Scientist: What surface does this 94-residue minibinder cover on its target, an AraC family transcriptional regulator from Streptomycetaceae?

Target: MPSVTTIKSCRLESAGHAWDAVRVPRSVGSDAVSILGSRAGAALQYEGGMYFFIAPGSAATWKASDVPGARILGPGAHVVFPPPRRTSGPGPHWRVCPVGERLLTVTAALRAALEDAAAPRTEPIL

Starting binder: SFPDLTITVLPEDAAPSVARRVRKRVLDALRAAGVRSVDDAVAAVRREFGKDIQVYELEIPGKYALNIKIPAKNDKGEPEEPPPFILVIDKNNQ

Predicted starting complex, target first:
């Protein structure tokens, strides 16, 4: 394991005011980015998952069973944002950058993409 | 107990038993090292957690955030990637 380097010029951001975050498993998040295409807002990749950002309170009706493994981060939660141009590891980086573009993903679009990305494969019964 | 430093573990109210353990482990490590500065505190936490930590230098001078990985389990008792705990170490008198 290489030494973990200090990432400089970071910002500690509070959820629950301008945005809530949705954390999902990294593979689910990567698939959701592909499904969303140009509709994806910023996507922040950590080693343990991927964060998307939505309008605050907009996932209040989501249930744990709707997107297994998803965690909603609202008031009281915090996320460290690496510099907006940090697009590769090691360590946290932007899978989809927020620079000059929107941070938020439309909540309904994100939910649909995450449900599709998390869906188990279905084989036909013969 | 660190008059020149502010030490905060985030989230403050989520998973209180886990946050309490993280806070205790951090504070014990800082006391054992006799830290007196932000740089010493960051170094002590890096020694305590090894590769289970990502260090961020914040835009505000003298302020650091550290993601700390603590092993966690889901409702079924299976290992899972822990929630991100963020230790904030800040020099007093901002």
């Amino acid at each position: 394991m290489p030494s973990v380097t200090t990432i400089k010029s970071c910002r500690l951001e509070s959820a629950g005011h301008a945005w809530d975050a949705v954390r999902v498993p990294r593979s689910v998040g990567s698939d959701a980015v592909s499904i969303l295409g140009s509709r994806a807002g910023a996507a922040l990749q950590y080693e343990g998952g991927m964060y998307f950002f939505i309008a605050p309170g907009s996932a209040a009706t989501w249930k744990a069973s709707d997107v297994p493994g998803a965690r909603i981060l609202g008031p009281g939660a915090h996320v460290v944002f690496p510099p907006p141009r940090r697009t590769s590891g090691p360590g946290p980086h932007w899978r989809v950058c927020p620079v000059g573009e929107r941070l938020l993903t439309v909540t309904a679009a994100l939910r649909a993409a995450l449900e599709d990305a998390a869906a188990p494969r279905t084989e036909p019964i013969l | 107990s660190f008059p020149d430093l502010t030490i905060t573990v985030l989230p403050e109210d989520a998973a209180p038993s886990v946050a309490r353990r993280v806070r205790k482990r951090v504070l014990d490590a800082l006391r054992a090292a006799g830290v007196r500065s932000v740089d010493d505190a960051v170094a002590a936490v890096r020694r305590e957690f090894g590769k289970d930590i990502q260090v961020y230098e914040l835009e505000i001078p003298g302020k650091y955030a550290l993601n700390i990985k603590i092993p966690a389990k889901n409702d079924k008792g299976e290992p899972e990637e822990p929630p991100p705990f963020i230790l904030v170490i800040d020099k007093n008198n901002q």

Colleague: It covers a loop running into a strand, plus a neighboring, largely hydrophobic patch. The binder's second strand pairs with the backbone of target Ile7, Ser9 and Cys10, while binder Ile86 rests on target Leu12, His78 and Val80. All structures and binding outcomes here are computed, not measured.

Scientist: I'm tempted to drop the binder swap Leu58→Ala. Would I miss a better binder?

Colleague: No, drop it; predicted binding declines sharply. Leu58, in the second strand, lies against target Cys10 and Arg11. With alanine, no reliable binding arrangement emerges, suggesting this position needs more bulk.

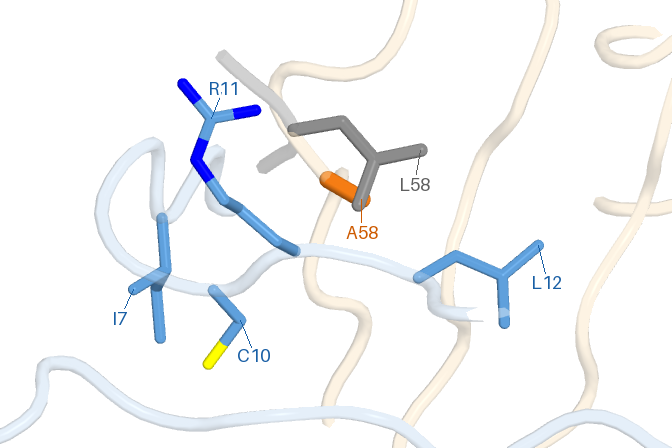
Leu58→Ala, with the old side chain gray, the new one orange, and target Ile7, Cys10, Arg11 and Leu12 blue. Only one of the repeated predictions is pictured each time, with dashes for its possible hydrogen bonds; the description keeps to bonds found in a majority of the models.

Scientist: Suppose someone swapped in Leu58→Phe. Would that be an upgrade?

Colleague: No, the prediction is more of a wash. The binder sits differently, with phenylalanine against target Ile7, Cys10, Val80 and Pro92. Another large hydrophobic residue seems acceptable, but leucine stays.

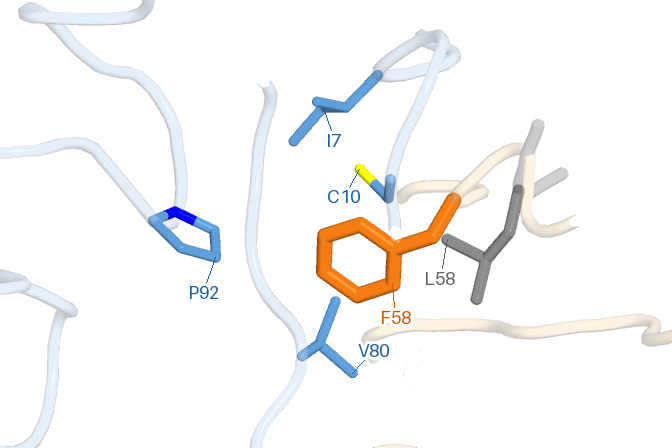
Leu58→Phe, with the old binder laid onto the new pose near target Ile7, Cys10, Val80 and Pro92.

Scientist: Would Glu57→Trp make the binder better?

Colleague: Probably not; predicted binding looks unchanged. In the second strand, Glu57 makes backbone hydrogen bonds to target Ile7, Ser9 and Cys10. Tryptophan pairs with target Thr5 and Ile7 in a shifted pose, which may compensate. Glutamate stays.

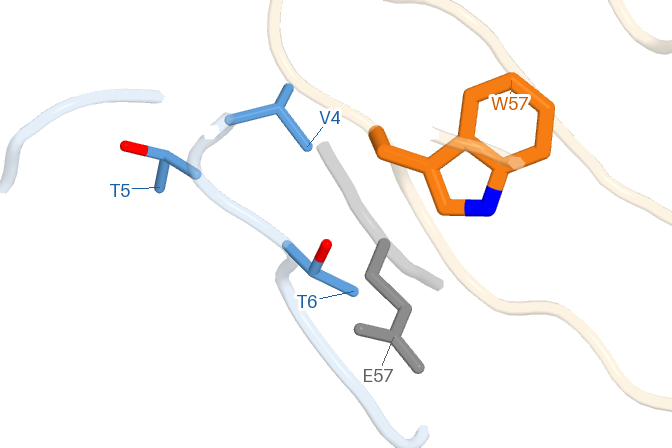
Glu57→Trp, with the old binder laid onto the new pose near target Val4, Thr5 and Thr6.

Scientist: Suppose Asp52→Thr were introduced. What would happen to binding?

Colleague: It is predicted to improve, so this becomes the parent sequence, the best so far. Neither residue at this loop position touches the target consistently, and binder Leu58 loses contact with target Arg11. The contacts don't explain the gain.

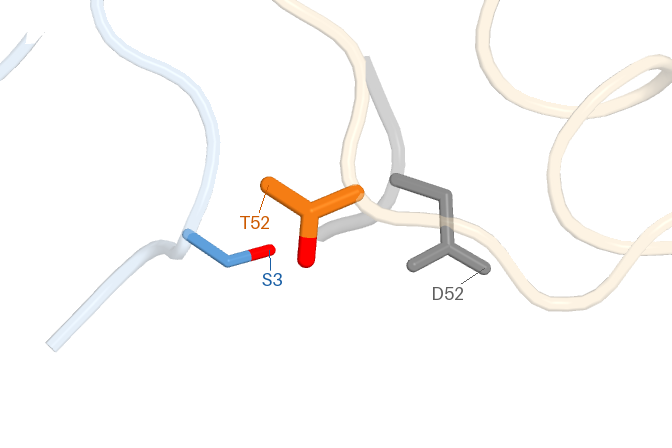
Asp52→Thr near target Ser3.

Scientist: Does Gln54→Met compromise binding relative to the parent sequence?

Colleague: No, it is predicted to match it, so glutamine stays. This loop residue trades a hydrogen bond to target Thr5's backbone for packing there, still touching target Ile7 and Pro92. Binder Val55 gains a backbone bond to that threonine, perhaps offsetting the loss.

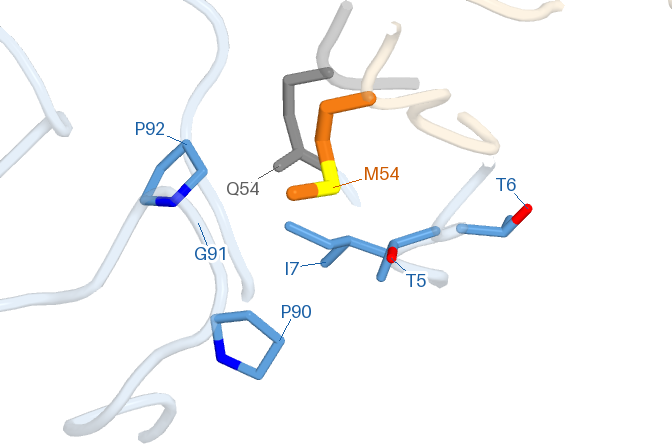
Gln54→Met near target Thr5, Ile7 and Pro92.

Scientist: Does Asn67→Phe reduce affinity?

Colleague: Yes, predicted affinity falls steeply. Asn67, in the third strand, only grazes target Tyr46, and with phenylalanine the binder has no convincing placement. The ring may not fit, or may disturb the binder's fold.

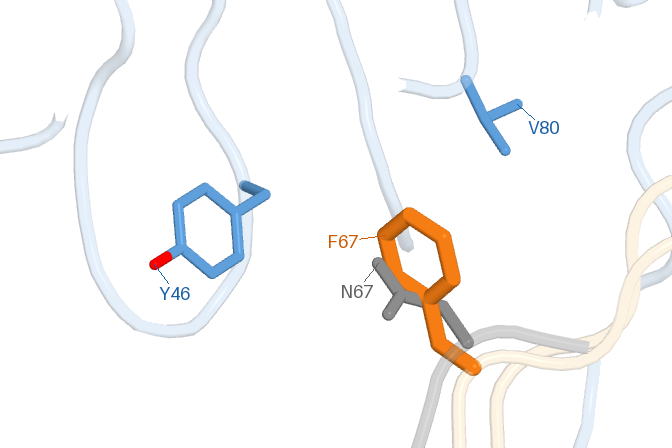
Asn67→Phe beside target Tyr46 and Val80.

Scientist: Would dropping Val55→Gln from the panel mean missing a better binder?

Colleague: No, it is expected to bind about the same. Val55, in the second strand, touches target Val4 and Thr6 and pairs with Ile7's backbone. Glutamine instead pairs with target Thr5 and touches Pro90, apparently an even trade. Valine stays.

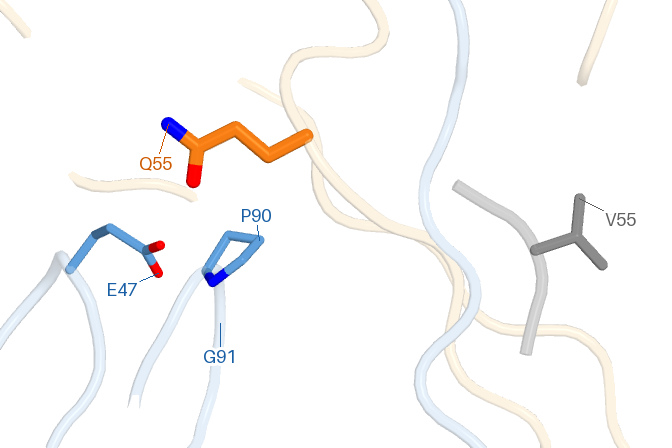
Val55→Gln, with the old binder laid onto the new pose near target Glu47, Pro90 and Gly91.

Scientist: Would swapping in Ala29→Ile be an upgrade?

Colleague: Yes, a predicted upgrade, and it joins Thr52 in the parent sequence. This position in the first helix has no lasting target contact before or after. Isoleucine might improve the binder's internal packing, but that is conjecture.

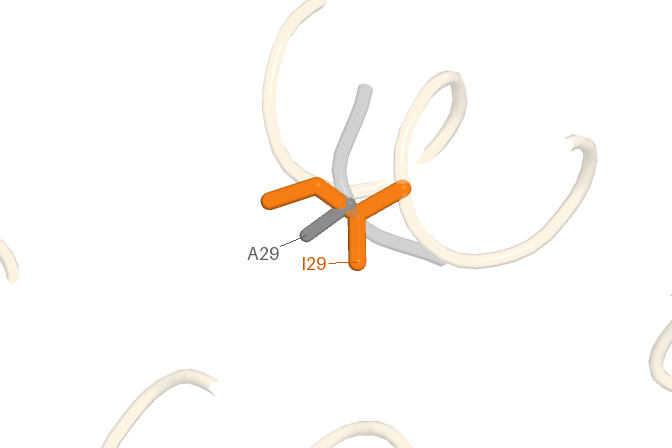
Ala29→Ile, with no target residue close enough to draw.

Scientist: Would Glu59→Trp make the binder better?

Colleague: Probably not; its modelled binding is far worse. Glu59, just past the second strand, touches target Ser9 and Arg11 and pairs with Cys10's backbone. Tryptophan instead touches target Thr6 and Lys8 and adds backbone bonds to Ile7 and Ser9, while binder Gln54 leaves target Ile7. The strand seems to slide into a poorer alignment.

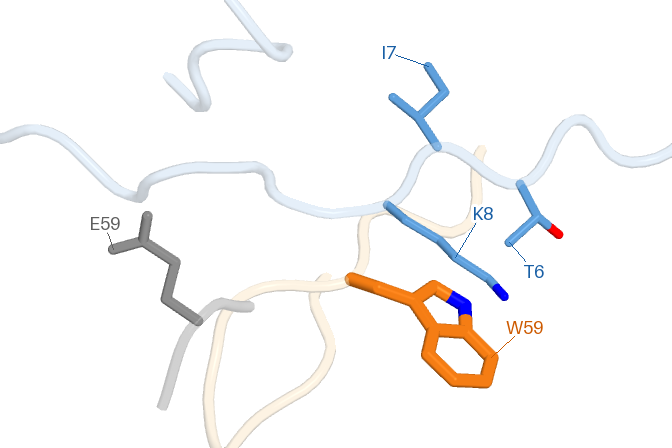
Glu59→Trp, with the old binder laid onto the new pose near target Thr6, Ile7 and Lys8.

Scientist: Suppose Ile86→Thr were introduced. What would happen?

Colleague: Binding is predicted to weaken greatly. Ile86, in the fourth strand, nestles against target Leu12, His78 and Val80, whereas threonine merely brushes that leucine. A smaller, polar side chain probably covers this hydrophobic patch poorly.

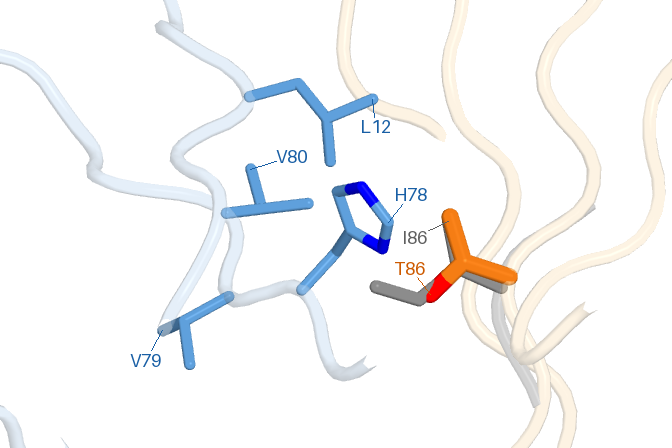
Ile86→Thr beside target Leu12, His78, Val79 and Val80.

Scientist: Does Gln54→Glu compromise binding relative to the parent sequence?

Colleague: Yes, computed binding suffers. The residue loses its hydrogen bond to target Thr5 and its packing against Ile7, and brings a negative charge near target Glu47. Methionine also lacks that bond yet is tolerated, so repulsion or lost packing is the likelier cause.

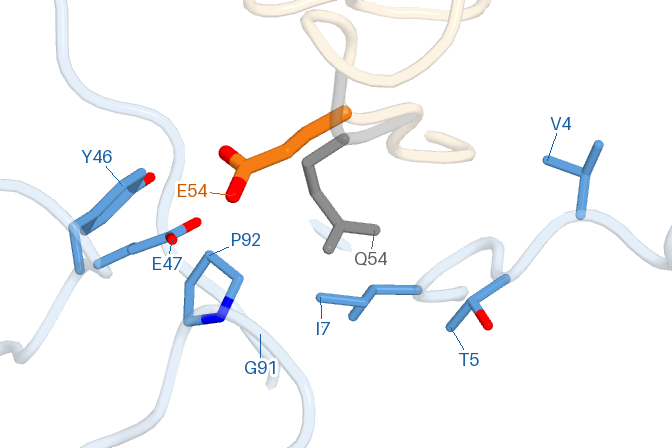
Gln54→Glu near target Thr5, Ile7, Glu47 and Pro92.

Scientist: Does Leu10→Phe reduce affinity?

Colleague: Yes, modelled affinity decreases. Leu10, in the first strand, touches target Leu12 and His78. Phenylalanine keeps only the histidine contact, and binder Asp13 loses target Leu73. The flat ring may suit this spot less than a branched chain.

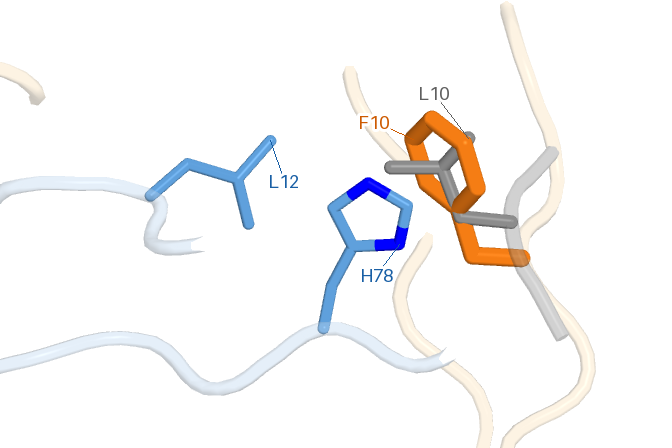
Leu10→Phe beside target Leu12 and His78.

Scientist: I'm tempted to drop Pro83→Asn. Would I miss a better binder?

Colleague: Yes, keep it; it is predicted to bind better and enters the parent sequence. Neither residue at this fourth-strand position steadily contacts the target, but binder Ile86 now also reaches target Val79. Removing proline's backbone constraint may let the strand settle.

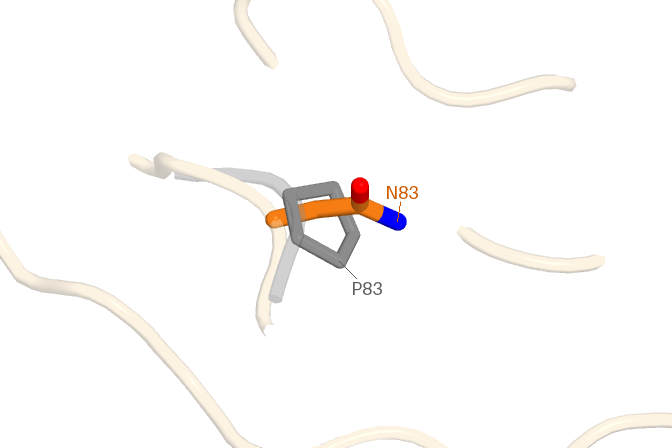
Pro83→Asn, with no target residue close enough to draw.

Scientist: Suppose someone swapped in Ala65→Val. An upgrade?

Colleague: No, a predicted downgrade. Ala65, in the third strand, scarcely reaches target Val80. Valine makes fuller contact, but binder Tyr56 loses its hydrogen bond to target Tyr46, and binder Leu10 leaves target Leu12. The added bulk may displace its neighbors.

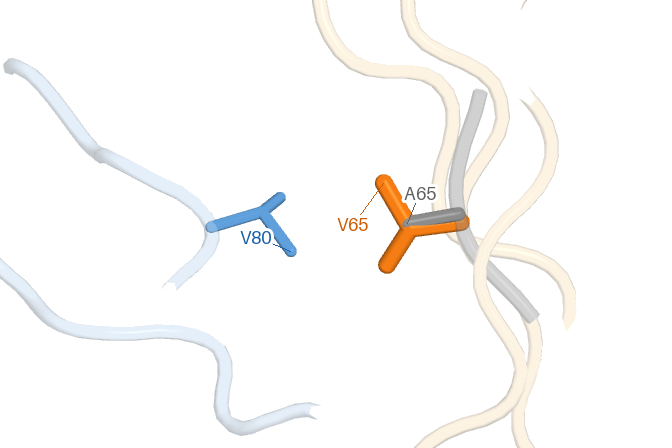
Ala65→Val beside target Val80.

Scientist: Would Leu10→Phe make the binder better in this round, with Asn83 present?

Colleague: Probably not; the prediction is far worse than for the parent sequence. Phenylalanine again keeps target His78 and loses Leu12. Binder Asp13 also stops packing against target Arg71, and binder Tyr56 loses its bond to target Tyr46, again suggesting a poor fit.

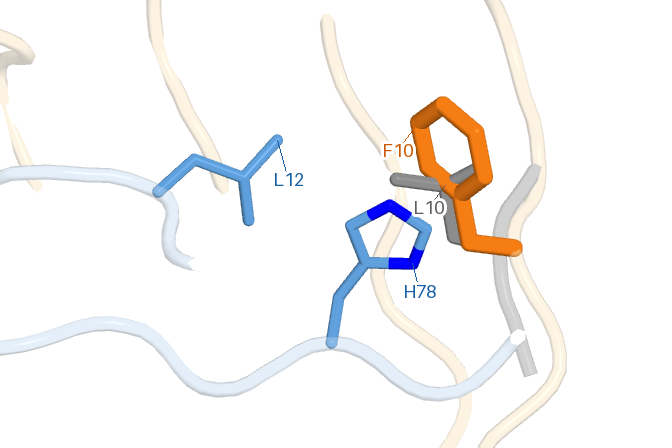
Leu10→Phe near target Leu12 and His78.

Scientist: What would happen if Val88→Ile were introduced?

Colleague: Binding is expected to weaken. Val88, in the fourth strand, skims target Leu12. Isoleucine meets it more fully, but binder Ile86 loses target Val79, so one contact may come at another's expense.

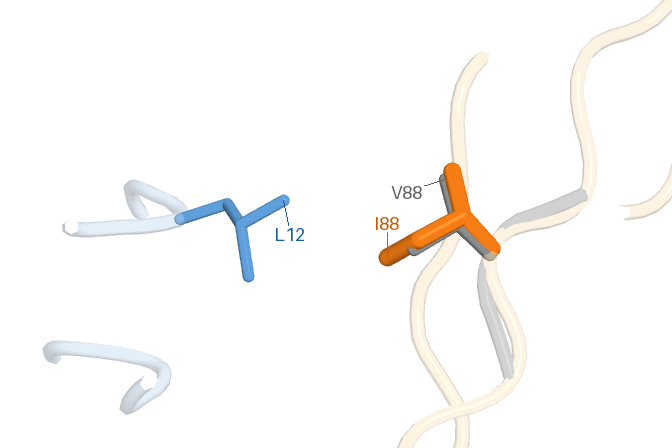
Val88→Ile beside target Leu12.

Scientist: Which design is best overall?

Colleague: The one carrying Ala29→Ile/Asp52→Thr/Pro83→Asn. Its predicted binding is far better than the starting binder's, and its interface is modelled with confidence.

Final binder: SFPDLTITVLPEDAAPSVARRVRKRVLDILRAAGVRSVDDAVAAVRREFGKTIQVYELEIPGKYALNIKIPAKNDKGEPEEPNPFILVIDKNNQ

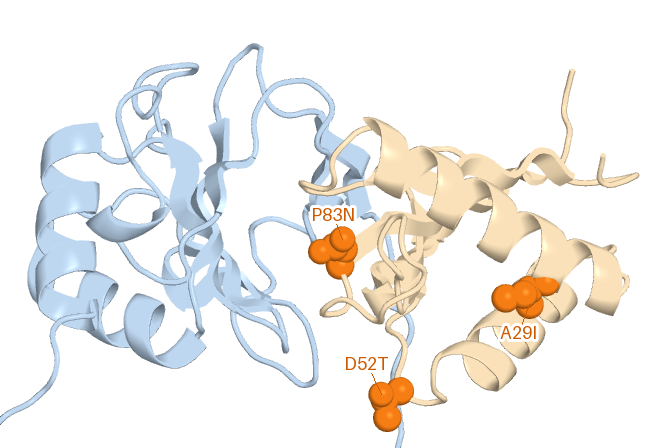
The final complex, with the target pale blue, the binder pale orange and the changed side chains as orange spheres.

Scientist: So what does this target want from a binder?

Colleague: The predictions favor backbone pairing from binder Val55, Glu57 and Glu59 to target Ile7, Ser9 and Cys10, with a large hydrophobic residue at binder position 58 and an uncharged one at 54. Binder Tyr56 lies against target Ile7, Cys10, Val80 and Pro92 and hydrogen-bonds to Tyr46. Branched hydrophobic residues at binder positions 10 and 86 cover target Leu12 and His78. Binder Glu12 and Asp13 form salt bridges with target Arg23, and the aspartate also with target Arg71, though no swap tests those two or Tyr56.

In the binder, the predictions disfavor alanine at 58, threonine at 86, negative charge at 54, aromatic rings at 10, 59 or 67, and extra bulk at 65 or 88. Every gain comes at a position without steady target contact, so they favor preserving the interface side chains and varying the residues that may support them.